Scientist: The target is a nitroreductase from Bacillales: MEVLEAIRGRRHIKQFKPDPIDEATWMSWLQEATNAPNHKMTEPWEIIVVGPEARMNLRHGANFGDAPVVLAVLSKRGASQIERDENLMAVACFLENLSLIAEAHGAGIRWTSIGWQEHARQVLGVSDEYDIANIIGLGYPEEVPPAKPRTPIAEKIRRVP

The starting nanobody, numbered sequentially along its chain, is: QVQLQESGGGLVQPGGSLRLSCAASGRTDGIYGMSWFRQAPGKEREFVATAFWNSGSTFYADSVQGRFTVSRDNAKNTVYLQMNSLKPEDTAVYYCAIYIGKKRGGAKRYWGQGTQVTVSS

Predicted structure:
Amino acid sequence: MEVLEAIRGRRHIKQFKPDPIDEATWMSWLQEATNAPNHKMTEPWEIIVVGPEARMNLRHGANFGDAPVVLAVLSKRGASQIERDENLMAVACFLENLSLIAEAHGAGIRWTSIGWQEHARQVLGVSDEYDIANIIGLGYPEEVPPAKPRTPIAEKIRRVP
Amino acid sequence: QVQLQESGGGLVQPGGSLRLSCAASGRTDGIYGMSWFRQAPGKEREFVATAFWNSGSTFYADSVQGRFTVSRDNAKNTVYLQMNSLKPEDTAVYYCAIYIGKKRGGAKRYWGQGTQVTVSS
């Protein structure tokens, strides 16, 4: 799949088919996602595989769209606010790489905000050394929603001499 | 409070089948899902299967995939476990668990008393 095709085709997926993704396969996608830019090569991403018990205790309202795979993607906080922010940017790039790789294989990702709730850290045992960047569902989409229009980029540009 | 009653355990020969049931009563508002766990002598309680309440979606431990089927009947607040092709390794006390949503997020898990399953020639 061409890179522009993946970028244009990627969607937020709400519901997944029950069909599994082989673990070796999505492990390989995670490995490729580590090619994300990372200013000081801190490699700040850590992955928690969220099992059925943890999913129940998290209680996401849609159960991550019934995805066969649920991953918590962490970002190391680091020693300063600048490092923390840069690490989170690197993890966001990692997550987008993973989203594009999934699209290229006919899979998709559901992003959720449940990782921002206090109970999520307790359920997953996440220490104060890490932020939860996202808890995602990963699987084959039940439906692929239509593209939404984007504001022309010229309206988002200003120039500073 | 919520109360769970398991039934259907017993003695069966290898290759045989059993069907477990678990009925929830009392305060059952906000059921998020129901699950089966098991505990063999000298081992920790382990996950077997789960049914999410709204979608009916199911997940299984690798050790039982393809042999066990979990299902639910929302009208009866009941989860079932059909166990086929039973092996001696499946011998355990089987526990039902129910997950009830909390107002501040997450869920609380409640346990049944368990039912014995013994697979022996």

All structures and binding outcomes here are computed predictions, not measurements.

The first step changes the binder's G to D at position 33, A to L at 51, K to H at 102 and G to V at 105. G33 and A51 graze target M56, K102 grazes R59, and G105 brushes R59, Q117 and H119. Does this weaken or strengthen the grip?

Colleague: It greatly weakens the predicted grip. No reliable pose emerges, and no single mutation can be blamed.

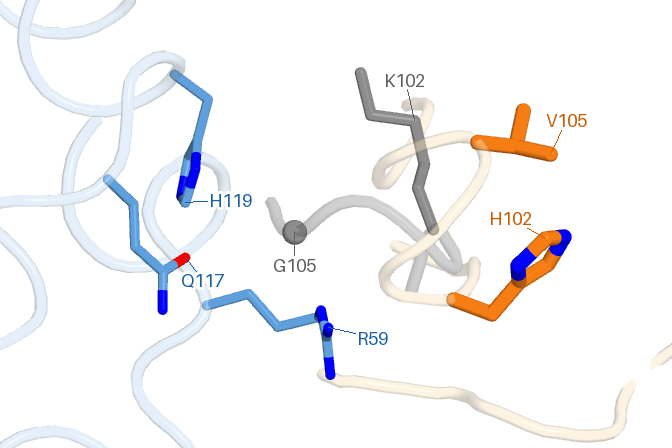
G to V at 105 and K to H at 102, with old side chains gray, new ones orange, and target R59, Q117 and H119 blue. Each close-up shows one of several predicted models, with close polar atoms joined by dashes; the discussion ignores those that don't recur across predictions.

Scientist: How would Y to F at position 32, F to M at 52, F to P at 59 and G to D at 105 change engagement? Y32 lies against target M56, R59 and H60, hydrogen-bonding to H60's backbone. Binder F52 and F59 meet target N63 and R55, respectively.

Colleague: Predicted engagement weakens sharply, leaving the placement uncertain. Losing aromatic packing or the tyrosine hydroxyl could contribute.

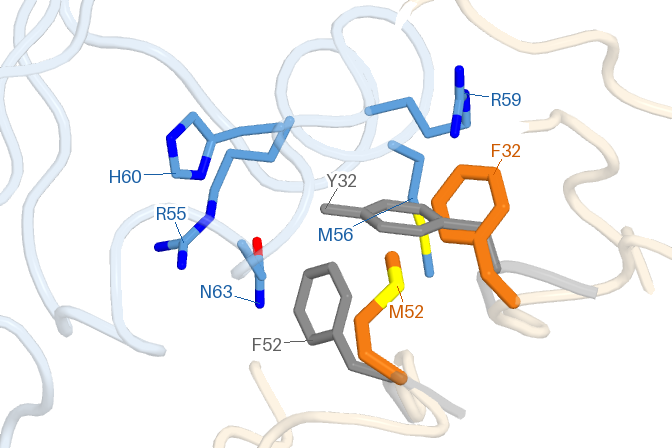
Y to F at 32 and F to M at 52, with target M56, R59, H60 and N63.

Scientist: Y99 in CDR3 rests on target M56. True or false: Y to R at position 99 binds less tightly than the parent, our best design so far.

Colleague: True, far less tightly in the prediction, with no dependable pose. An aromatic ring may suit methionine better than a charged group does in this loop.

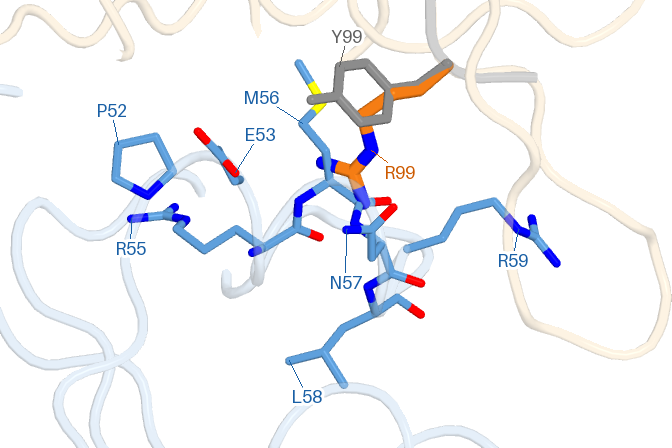
Y to R at 99, with target M56, N57 and R59.

Scientist: Would G to L at position 33, which just reaches target M56, help or hurt?

Colleague: It badly hurts predicted binding. The new contacts are uncertain, but there may be no room for leucine.

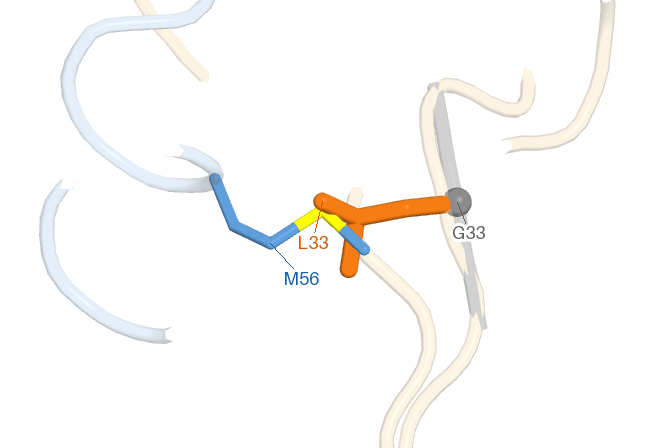
G to L at 33, with target M56.

Scientist: What happens with G to H at position 105, where glycine skims target R59, Q117 and H119?

Colleague: Computed binding drops steeply, without a settled pose. Perhaps histidine crowds the target or alters the turn of CDR3.

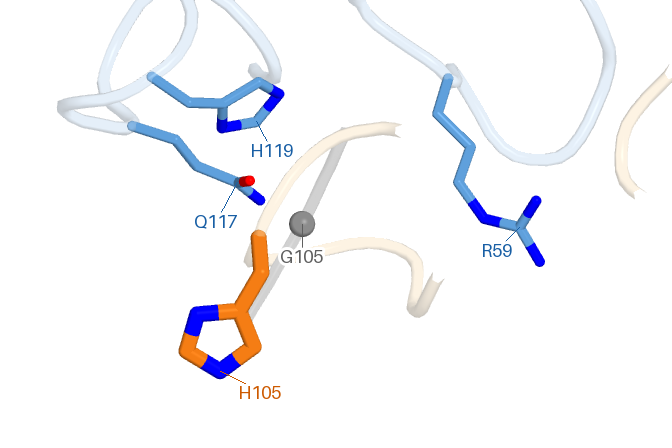
G to H at 105, with target R59, Q117 and H119.

Scientist: The backbone of binder G106 hydrogen-bonds to target R59 and H119. Where does G to Y at position 106 stand?

Colleague: Far behind the parent in predicted binding, with no clear placement. Those bonds may require a close approach that a bulky ring prevents.

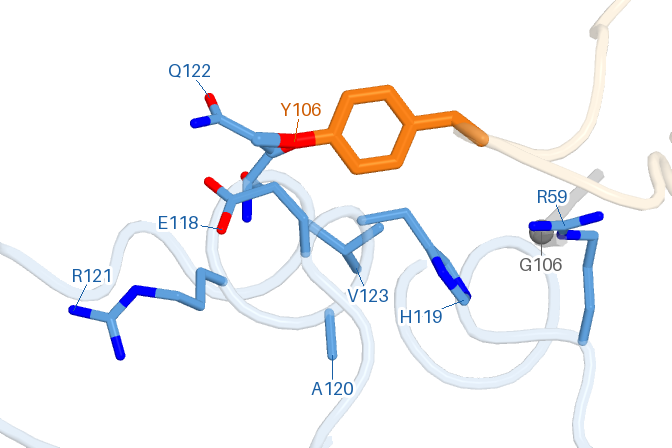
G to Y at 106, with target R59, E118 and H119.

Scientist: S57 in CDR2 sits against target D66. Does S to A at position 57 weaken or strengthen the grip?

Colleague: It strengthens the predicted grip, and this becomes the parent. A57 still sits against D66, so the contacts don't explain the gain. Possibly serine's hydroxyl is partly buried without a good partner.

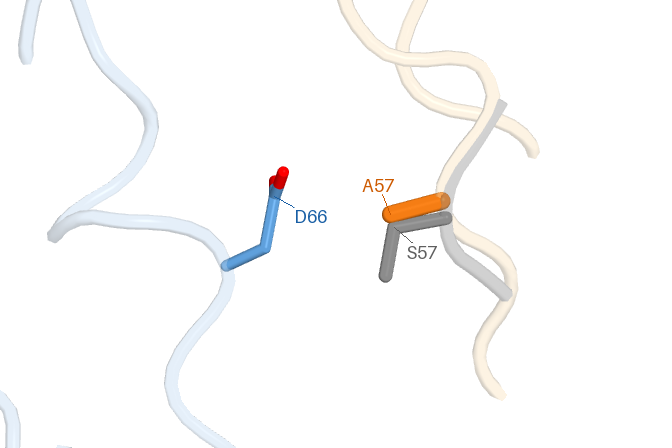
S to A at 57, with target D66.

Scientist: Take S to V at position 55, F to I at 59, K to R at 102 and G to A at 106. S55 hydrogen-bonds to target D66, F59 leans on target R55, and the other two contact target R59. How does engagement change?

Colleague: Modelled engagement is much weaker, and the pose unresolved. Valine cannot replace serine's side-chain hydrogen bond, though any of these mutations could matter.

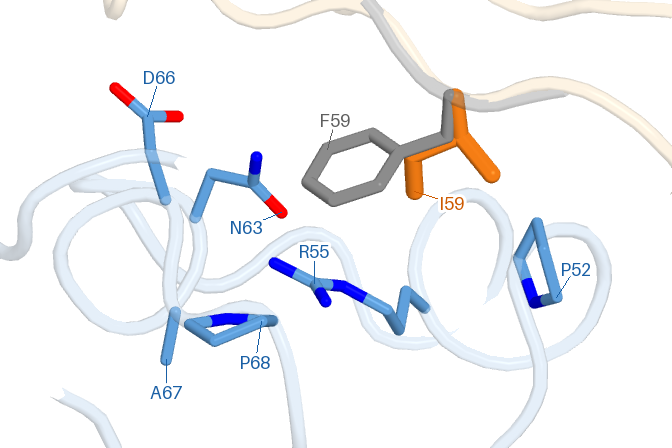
F to I at 59, with target P52, R55 and D66.

Scientist: With A57 in place, consider Y to R at position 99 again, removing the ring from target M56. True or false: it binds less tightly than the parent.

Colleague: True, predicted binding is far weaker, again without a trustworthy pose. A57 apparently doesn't compensate.

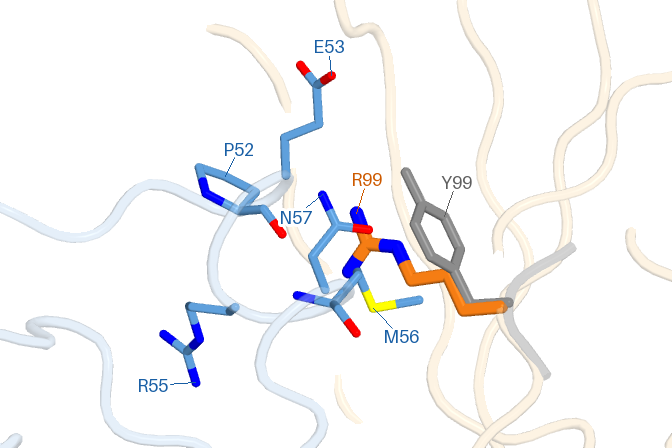
Y to R at 99, with target E53, M56 and N57.

Scientist: Binder K102 only brushes target R59. Would K to F at position 102 help or hurt?

Colleague: It hurts the modelled interaction severely, and no firm pose results. So faint a contact doesn't explain that; the loop may prefer a flexible, polar residue here.

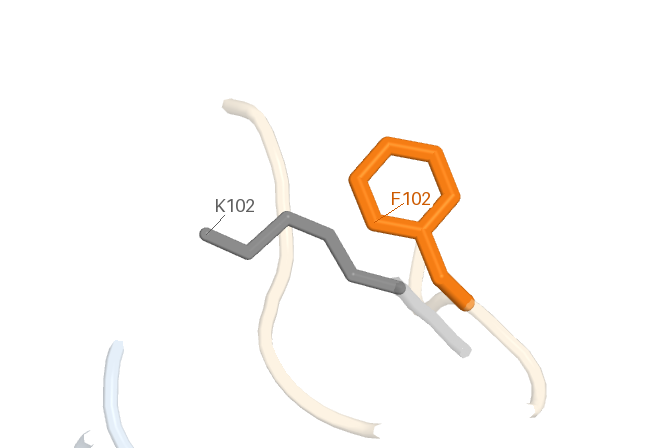
K to F at 102, with no target residue near enough to draw.

Scientist: Suppose we change M to G at position 34, G to N at 105, G to Y at 106 and R to Y at 109. M34 grazes target M56, both glycines lie by target R59 and H119, and R109 forms a salt bridge with target E53. What happens?

Colleague: Expected binding falls sharply, with no credible placement. Y106 is already damaging alone in the starting design, so it may suffice here.

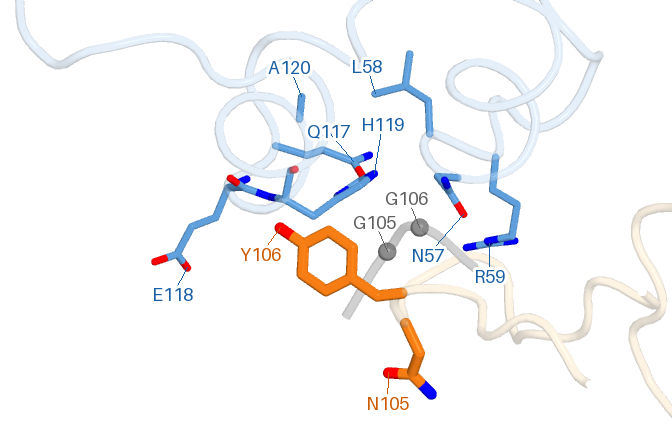
G to Y at 106 and G to N at 105, with target R59, Q117 and H119.

Scientist: Consider Y to V at position 32, K to G at 102, G to S at 105 and G to D at 106. All the original residues touch target R59, with Y32 also covering M56 and H60. Where does this variant stand?

Colleague: Far behind the parent in predicted binding, its pose uncertain. Valine lacks tyrosine's reach and hydroxyl, which is one possible cause among several.

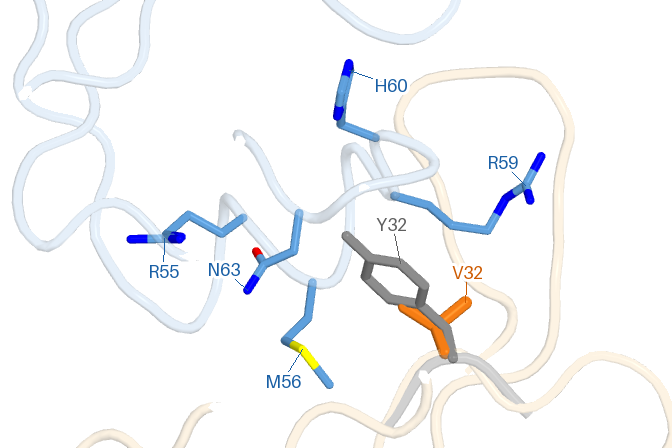
Y to V at 32, with target M56, R59 and H60.

Scientist: Take Y to R at position 99, R to P at 104, G to P at 105 and R to K at 109. Y99 rests on target M56, G105 skims target R59, Q117 and H119, and R104 and R109 form salt bridges with target E118 and E53, respectively. Is the grip weaker or stronger?

Colleague: Far stronger in the prediction, making this the parent. R99 lies against target M56 and R59 and hydrogen-bonds to N57, despite R59's nearby positive charge. P104 meets target H119, P105 has no stable contact, and K109 merely grazes target N57 and R59.

Both salt bridges disappear, as do the earlier backbone bonds from binder G106 and A107, while F47 gains contact with target E53 and F52 with target A62. The prolines may reshape and stiffen CDR3 so that arginine now fits at 99, but no mutation can take the credit alone.

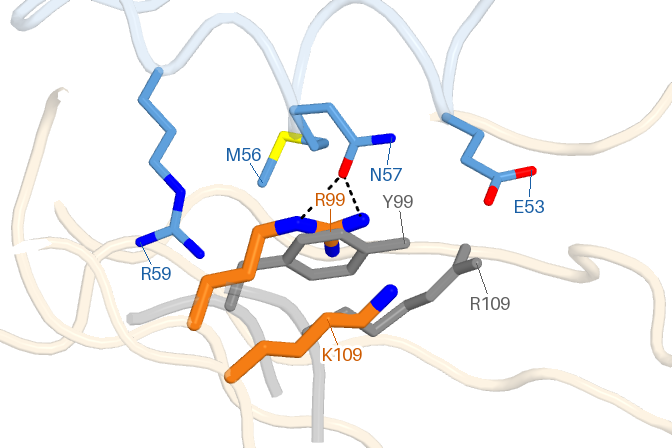
Y to R at 99 and R to K at 109, with target E53, M56, N57 and R59.

Scientist: How would F to R at position 52, F to K at 59, I to H at 100 and G to R at 101 change engagement? F52 covers target A62 and N63, and F59 covers target P52, R55 and D66. The other two hydrogen-bond to target R59 through their backbones.

Colleague: Predicted engagement weakens greatly, with no convincing pose. Losing both rings while adding positive charge near target arginines may be responsible.

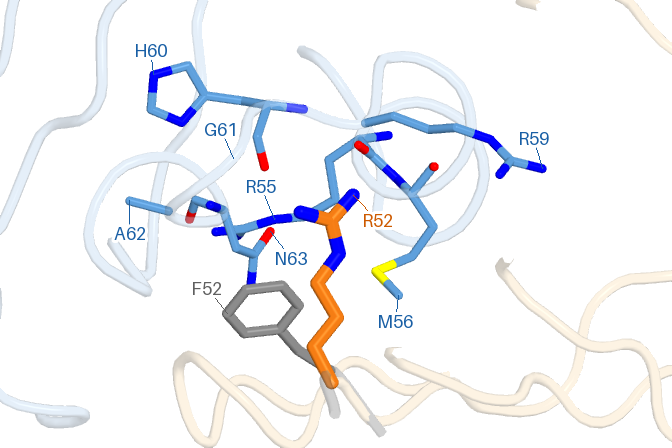
F to R at 52, with target G61, A62 and N63.

Scientist: True or false: F to G at position 52 alone, removing the ring from target A62 and N63, binds less tightly than the parent.

Colleague: True, computed binding is much weaker and the placement unclear. That suggests the ring supplies important packing, although glycine could also loosen CDR2.

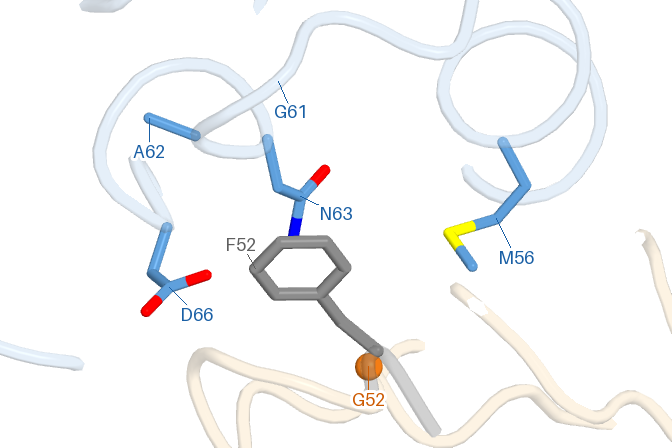
F to G at 52, with target A62, N63 and D66.

Scientist: Would Y to N at position 32, R to Y at 99, K to F at 102 and P to R at 104 help or hurt? Y32 and R99 both contact target M56 and R59, K102 now meets target G61, and P104 meets target H119.

Colleague: They hurt predicted binding badly, leaving no reliable pose. Restoring the original residues at 99 and 104 may undo the loop's fit, but the step also removes Y32 and includes F102, harmful alone in an earlier parent.

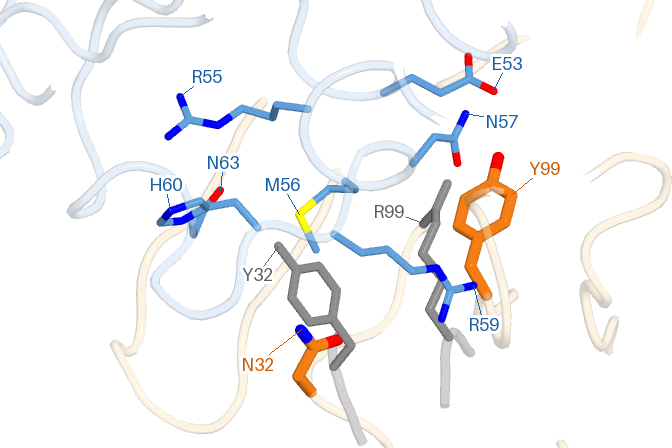
R to Y at 99 and Y to N at 32, with target M56, N57, R59 and H60.

Scientist: Which design is best overall?

Colleague: The one carrying S to A at position 57, Y to R at 99, R to P at 104, G to P at 105 and R to K at 109. It has a confidently modelled interface and is predicted to bind far better than the start: QVQLQESGGGLVQPGGSLRLSCAASGRTDGIYGMSWFRQAPGKEREFVATAFWNSGATFYADSVQGRFTVSRDNAKNTVYLQMNSLKPEDTAVYYCAIRIGKKPPGAKKYWGQGTQVTVSS

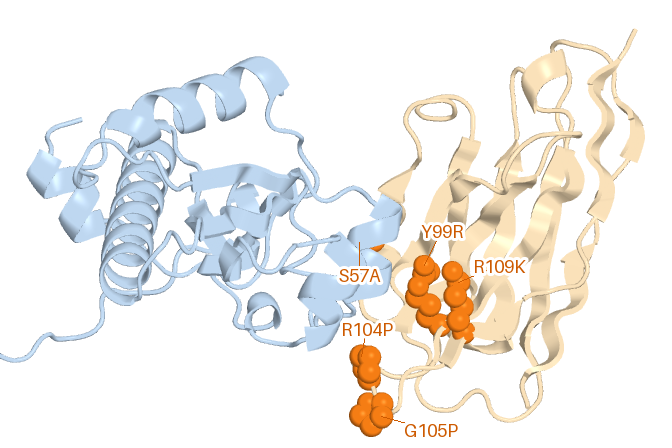
The final complex, with target pale blue, binder pale orange, and side chains differing from the start as orange spheres.

Scientist: What does this target want from a binder?

Colleague: The predictions favor aromatic packing along target residues 52 to 66: binder Y32 on M56, R59 and H60, F52 on A62 and N63, F59 on P52, R55 and D66, and framework F37 and F47 on E53. Among these, only F52 is changed alone. Small residues sit beside target D66, with serine at 55 supplying a hydrogen bond and alanine preferred to serine at 57.

In CDR3, the predictions favor R99, P104, P105 and K109 as a set. The backbones of binder I100, G101 and K108 then hydrogen-bond to target R59, while K103 and P104 cover target H119.

They argue against stripping the ring from position 52 and, at least with the original CDR3, against bulky residues at 33, 105 or 106, phenylalanine at 102, and arginine at 99 on its own.